The target is a nuclear transport factor 2 family protein from Phenylobacterium sp.

Target sequence: MTIETDLLALEDQFWTGGPEAYIAHADASCLVVFAGMAAVMDRDAIAKTAEKGRWKDVRLTPTGFLQLAPSVAVVAYDAEATRKDGAAHKARVSSTYVKRDDGWKLAAHQQTEIAAEET

Starting binder sequence: NRRIRRLKRMIDEVADDIGDTIDEYERVERRGGGSPEELRRLQRDGQRLFALLNRLIRELEAAEAQQ

Predicted starting complex, target first:
């Protein structure tokens, strides 16, 4: 088991799970960047948005990993997923983690949307 | 407690509005023809809604701690 594999498993939980994934595995405040927006969000606020459930058929393909310090790591991957309305979503993702006493916590998450083919 | 129930309703509504704003931004961006002004407005609305959600969550936590 590698740190990269552990962090990708956490990423999968964030994409496919509900608010409990964020309560357990996000840091107290997390920088989120997506859809032309950037905000520092409290863990409970992110969890509240996750209750709305947005993703199906999630597939994550690893593209990179950096351990910047014993307690700081970045994982990158391509995400493919389906929105609730059936539309395809593709994004290149980087997520930054910090290690706390009780495990790795998501501290930053950035998505760059890749254009999906028109159908 | 009436205040706690109201805060929970507001939080749910803001979370829904955030989702709607993100969906509309992505829809406009996917078309490739959205005006820059429209995209900037949606971005500002979304950022304002995120800030509001953070504030409401902190208010709820404070209210629950006072029970």
């Amino acid at each position: 088991m590698t740190i990269e594999t552990d962090l990708l498993a956490l990423e999968d939980q964030f994409w496919t799970g509900g608010p409990e994934a964020y309560i357990a595995h996000a840091d107290a405040s997390c920088l989120v960047v997506f859809a032309g927006m950037a905000a520092v969000m409290d863990r409970d606020a992110i969890a509240k948005t996750a209750e709305k459930g947005r993703w199906k058929d999630v597939r994550l393909t690893p593209t990179g990993f950096l351990q910047l310090a014993p307690s700081v790591a970045v994982v990158a991957y391509d995400a493919e997923a389906t929105r609730k309305d059936g539309a395809a979503h593709k994004a290149r993702v980087s997520s930054t983690y910090v290690k706390r006493d009780d495990g790795w916590k998501l501290a930053a998450h950035q998505q760059t949307e890749i254009a999906a083919e028109e159908t | 407690n009436r205040r706690i129930r109201r805060l929970k309703r507001m939080i749910d509504e803001v979370a829904d509005d955030i989702g709607d704003t993100i969906d509309e931004y992505e829809r406009v961006e996917r078309r490739g023809g959205g005006s820059p002004e429209e995209l900037r407005r949606l971005q500002r609305d979304g950022q304002r809604l995120f800030a509001l959600l953070n504030r409401l969550i902190r208010e709820l936590e404070a209210a629950e701690a006072q029970q």

All structures and binding effects described here are computed predictions, not measurements.

## Step 1

Q: Do D to W at position 12 and I to V at position 22 make this a better binder?

A: No, a far worse one in the prediction, so the starting design remains the current lead. Binder W12 loses the salt bridge to target K48, and the shorter V22 keeps target M37 but no longer reaches F34. Either loss could be responsible.

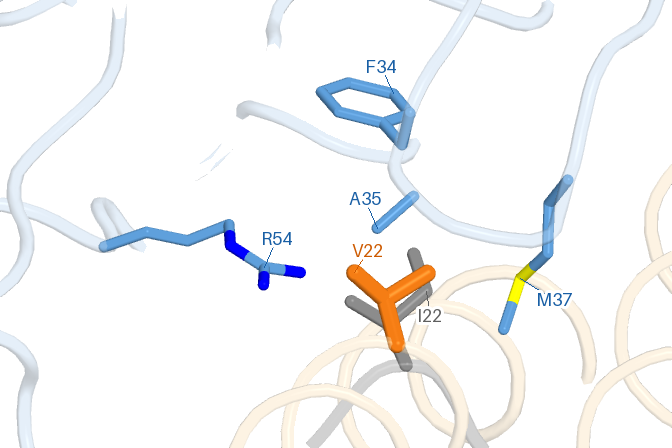
I to V at position 22, with the old side chain gray, the new one orange, and target F34, M37 and R54 blue. These views use one predicted model apiece and draw its polar contacts as dashes; the text goes by what most predictions agree on, which may be fewer bonds.

## Step 2

Q: Do Q to E at position 47 and E to K at position 61 cost us any binding?

A: No, predicted binding improves, and both edits carry forward. On the binder's second helix, K61 turns a like-charge pairing with target D44 into a salt bridge, plausibly the main benefit. Binder E47 keeps the hydrogen bond to the target's A38 backbone.

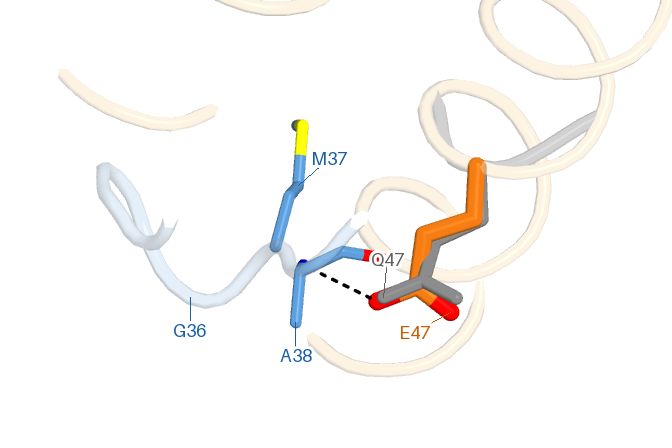
Q to E at position 47, beside target G36, M37 and A38.

## Step 3

Q: Could you tell me whether Y to R at position 25 and K to E at position 61 improve or spoil binding?

A: They are predicted to spoil it badly, and are dropped. The variant cannot be placed reliably on the target. It gives up binder Y25, which lies against target A35, G36 and M37, and the lysine that pairs with target D44.

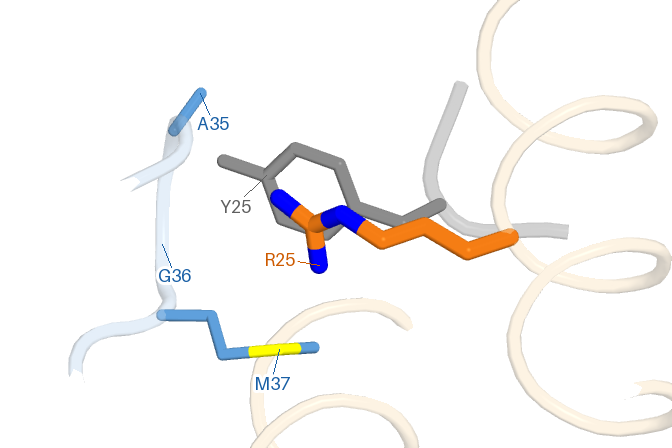
Y to R at position 25, near target A35, G36 and M37.

## Step 4

Q: With E to A at position 26, E to L at position 47 and F to K at position 50, does the binder retain less affinity than the current lead?

A: Yes, far less is predicted. Binder A26 loses salt bridges to target R54 and R83, and L47 loses the hydrogen bond to target A38. Binder K50 brings a charge to a hydrophobic patch, probably a poor match, and misses target F34 and M37.

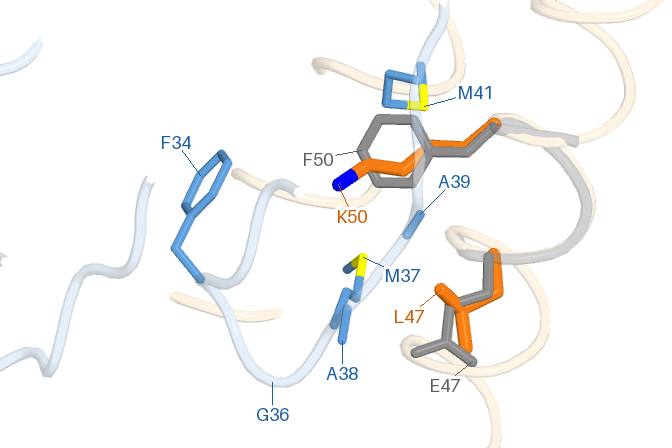
F to K at position 50 and E to L at position 47, with target F34, M37, A38 and M41.

## Step 5

Q: Do I to V at position 18, T to D at position 21 and E to Q at position 47 make a better binder?

A: No, a worse one as modelled. Binder V18 still meets target T49, and position 21 still only grazes target M37. However, Q47 lacks the hydrogen bond to target A38, and binder F50 loses target F34, suggesting a looser fit.

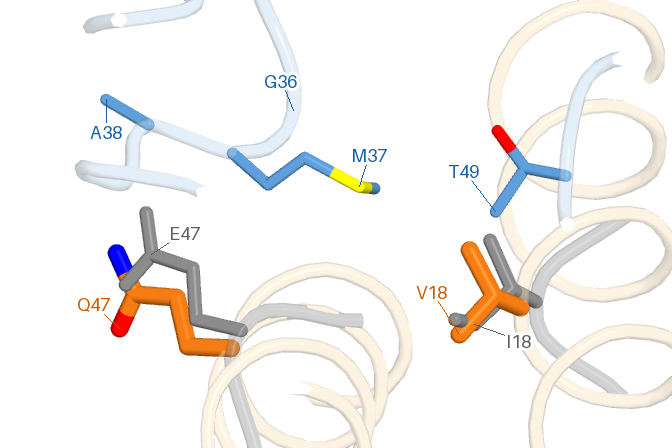
E to Q at position 47 and I to V at position 18, with target M37, A38 and T49.

## Step 6

Q: Do E to Y at position 26 and N to T at position 54 cost us anything?

A: Yes, predicted binding drops. Binder Y26 trades its salt bridges for packing and a hydrogen bond to target E113. Binder N54 hydrogen-bonds to the backbone of target V40 and D42; threonine does not, perhaps because it is too short to reach that strand.

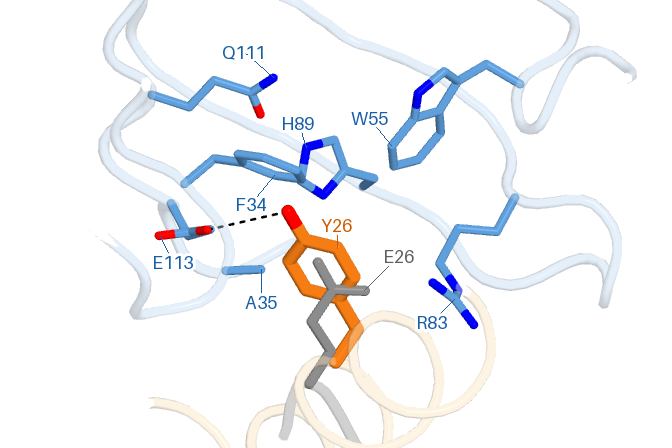
E to Y at position 26, among target A35, R83, H89 and E113.

## Step 7

Q: Do I to A at position 11, R to K at position 30 and L to R at position 53 tend to improve or spoil binding?

A: They spoil predicted binding severely, and no dependable arrangement emerges. In the current lead, I11 rests on target K48 and L53 on target A45. Losing these nonpolar side chains may matter more than the charge-preserving edit at position 30.

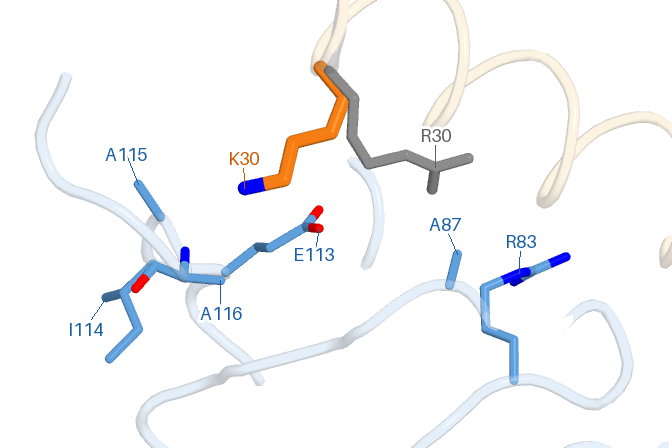
R to K at position 30, overlaid on the earlier design's pose, near target R83, A87 and E113.

## Step 8

Q: Does the variant with A to P at position 15, I to V at position 22 and L to Y at position 42 retain less affinity?

A: No, about the same is predicted, and the current lead stays. Binder P15 touches target K48 and K52, though proline generally strains helices, and Y42 remains peripheral. Here V22 keeps both target F34 and M37, so valine itself seems tolerable despite step 1.

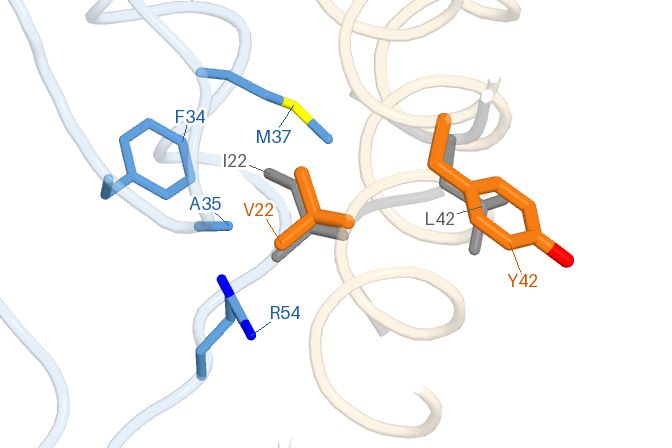
I to V at position 22 and L to Y at position 42, with target F34 and M37.

## Step 9

Q: Do I to Q at position 22 and E to L at position 26 make a better binder?

A: No, it is predicted to be worse. On the binder's first helix, polar Q22 loses target F34. L26 touches target E113 but cannot form salt bridges, so each side chain appears less suited to its surroundings.

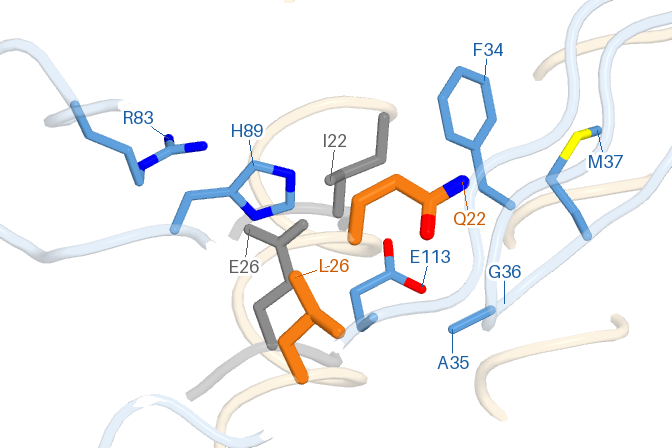
E to L at position 26 and I to Q at position 22, with target F34, M37, R83 and E113.

## Step 10

Q: Do R to Q at position 30 and R to Y at position 58 cost any binding?

A: No, predicted binding holds about level, though neither edit is kept. Binder Q30 removes a positive charge near target R83. Y58 loses the salt bridge to target D42, but binder K61 picks one up, which may compensate.

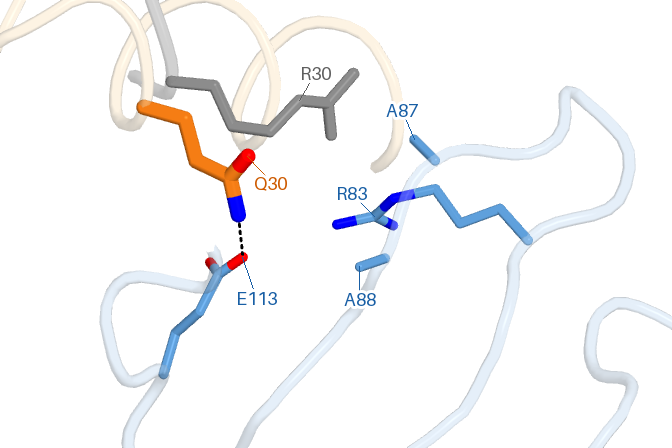
R to Q at position 30, near target R83, A88 and E113.

## Step 11

Q: Could you say whether V to A at position 14, G to V at position 19 and N to T at position 54 help or harm binding?

A: They harm it in the prediction. Binder A14 makes no lasting contact, and V19 gains one with target K52. As in step 6, T54 lacks the backbone hydrogen bonds to target V40 and D42, a likely shared cause.

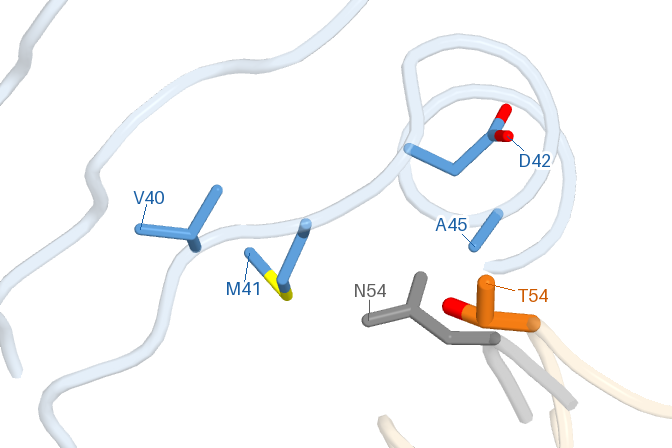
N to T at position 54, beside target V40, M41 and D42.

## Step 12

Q: Do I to V at position 18, I to Y at position 22 and E to S at position 29 leave less affinity?

A: No, computed affinity is about the same, and the current lead stands. Binder V18 adds contact with target M37, Y22 extends to target R54 and W55, and S29 removes a negative charge near target E113. Losses elsewhere, including binder F50 against target F34, may offset these gains.

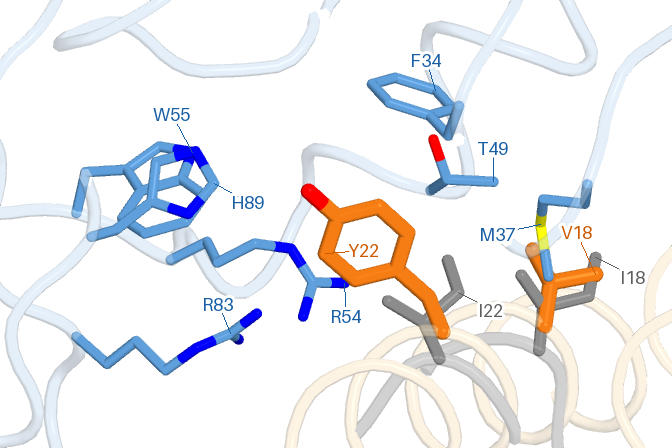
I to Y at position 22 and I to V at position 18, with target F34, M37, T49 and W55.

## Step 13

Q: Do L to T at position 53 and N to S at position 54 make a better binder?

A: No, a far worse one by prediction, with no trustworthy placement. The smaller side chains probably cannot replace leucine's packing against target A45 and asparagine's bonds to the target strand.

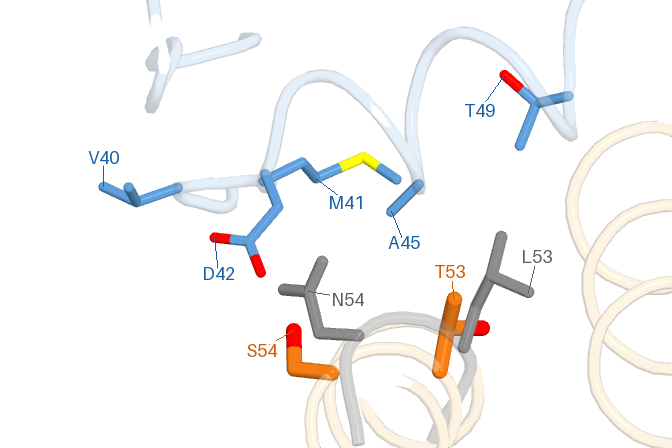
N to S at position 54 and L to T at position 53, with target V40, D42 and A45.

## Step 14

Q: Is there a cost to E to F at position 47 and L to E at position 53?

A: Yes, a large predicted loss of binding. Binder F47 merely brushes target A38, losing that hydrogen bond and the packing against target M37. E53 gains a hydrogen bond to target T49, but its charge may sit poorly against nonpolar target A45.

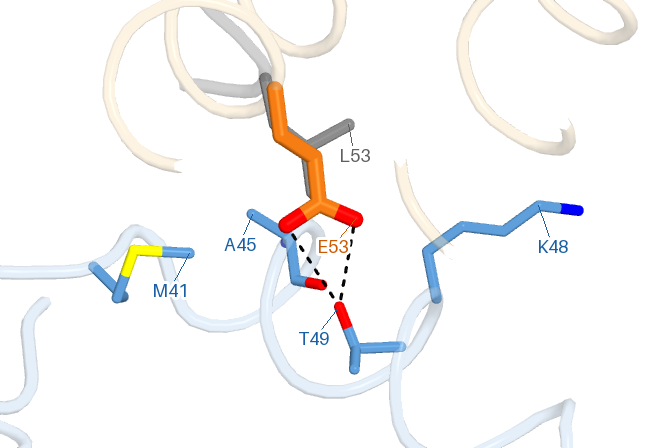
L to E at position 53, near target A45, K48 and T49.

## Step 15

Q: Do R to A at position 30 and N to H at position 54 tend to improve or spoil binding?

A: They are expected to spoil it greatly. Binder A30 has no stable contact, and H54 keeps the backbone bond to target D42 but not V40. Hydrogen bonds to target G36 and A38 also vanish, so the bulkier ring may disturb the fit along the strand.

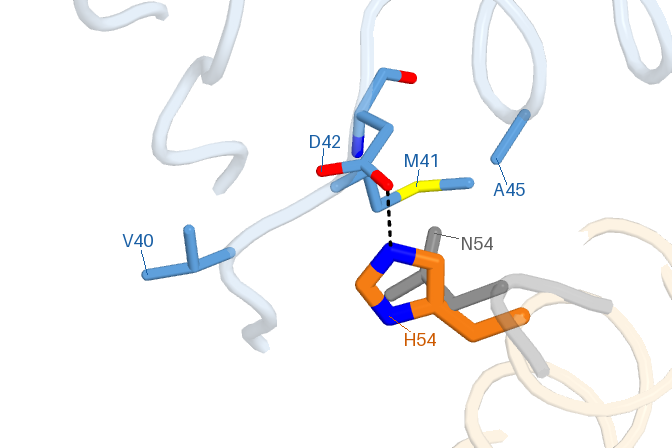
N to H at position 54, beside target V40, M41 and D42.

## Step 16

Q: Does the variant with E to R at position 26 and F to M at position 50 retain less affinity?

A: No, it is predicted to hold more, and becomes the current lead. Binder R26 gives up salt bridges to target R54 and R83 for one with E113, although R83 is now a like-charged neighbor. M50 keeps phenylalanine's contacts with target F34, M37, A39 and M41, suggesting this patch needs no aromatic ring. Neither edit is tested alone.

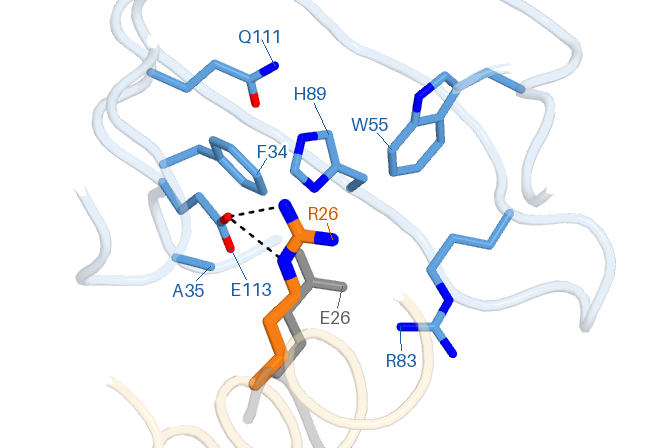
E to R at position 26, among target A35, R83 and E113.

## Step 17

Q: Do V to A at position 14, E to S at position 29 and I to V at position 57 make a better binder?

A: Yes, in the prediction they do, and all three carry forward. The contacts do not clearly explain why: positions 14 and 29 have no lasting partners, and V57 still meets target D44 and A45. Elsewhere, binder R30 gains a backbone bond to target A88 and L53 reaches target K48, while salt bridges to target K48 and K52 disappear.

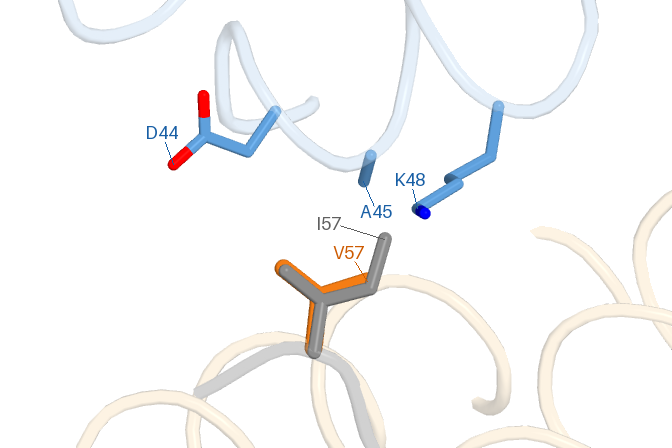
I to V at position 57, near target D44, A45 and K48.

## Step 18

Q: Do E to L at position 47 and M to Q at position 50 cost us anything?

A: Yes, predicted binding falls, and both are dropped. Binder L47 again loses the hydrogen bond to target A38. Q50 keeps only target M41; since glutamine resembles methionine in size, its polarity is the likely problem.

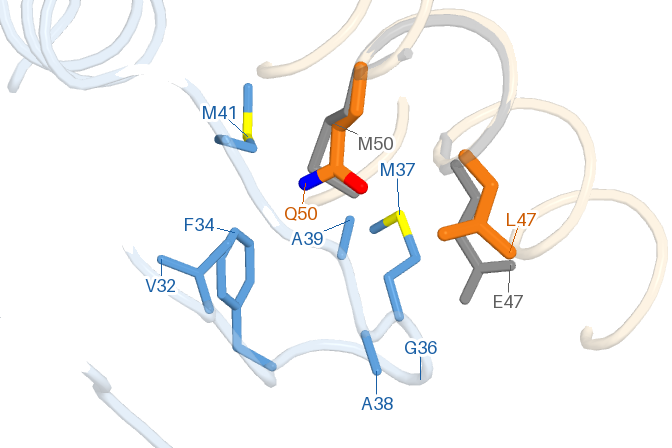
M to Q at position 50 and E to L at position 47, with target F34, M37, A38 and M41.

## The final design

The best design comes from step 17 and combines the edits of steps 2, 16 and 17. It is predicted to bind far better than the start, with a confidently modelled interface.

Final sequence: NRRIRRLKRMIDEAADDIGDTIDEYRRVSRRGGGSPEELRRLQRDGERLMALLNRLVRELKAAEAQQ

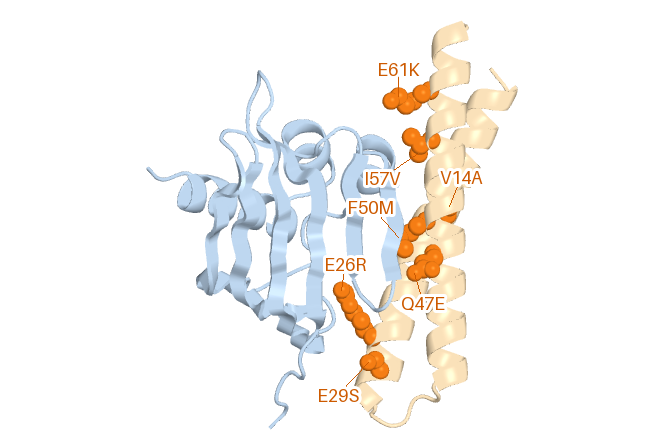
The final complex, with the target pale blue, the binder pale orange, and side chains that differ from the start as orange spheres.

## What this target wants

The predictions favor a nonpolar center, with M or F at binder position 50 covering target F34, M37, A39 and M41. Binder I22 (V or Y can be tolerated) and Y25 cover the target's F34 to M37 stretch, while L53 and V or I at position 57 meet the target helix around A45.

They also favor polar side chains that reach the target backbone: binder Q43 to target G36, E47 to A38, and N54 to D42. Around these, the favored charges are positive, with binder R26 and R30 facing target E113, R58 facing D42, and K61 facing D44.

Because edits always come in groups, single-position lessons remain inferences. Still, the predictions argue against polar or charged residues at positions 50 and 53, hydrophobic ones at 47, uncharged ones at 26, and replacing binder N54.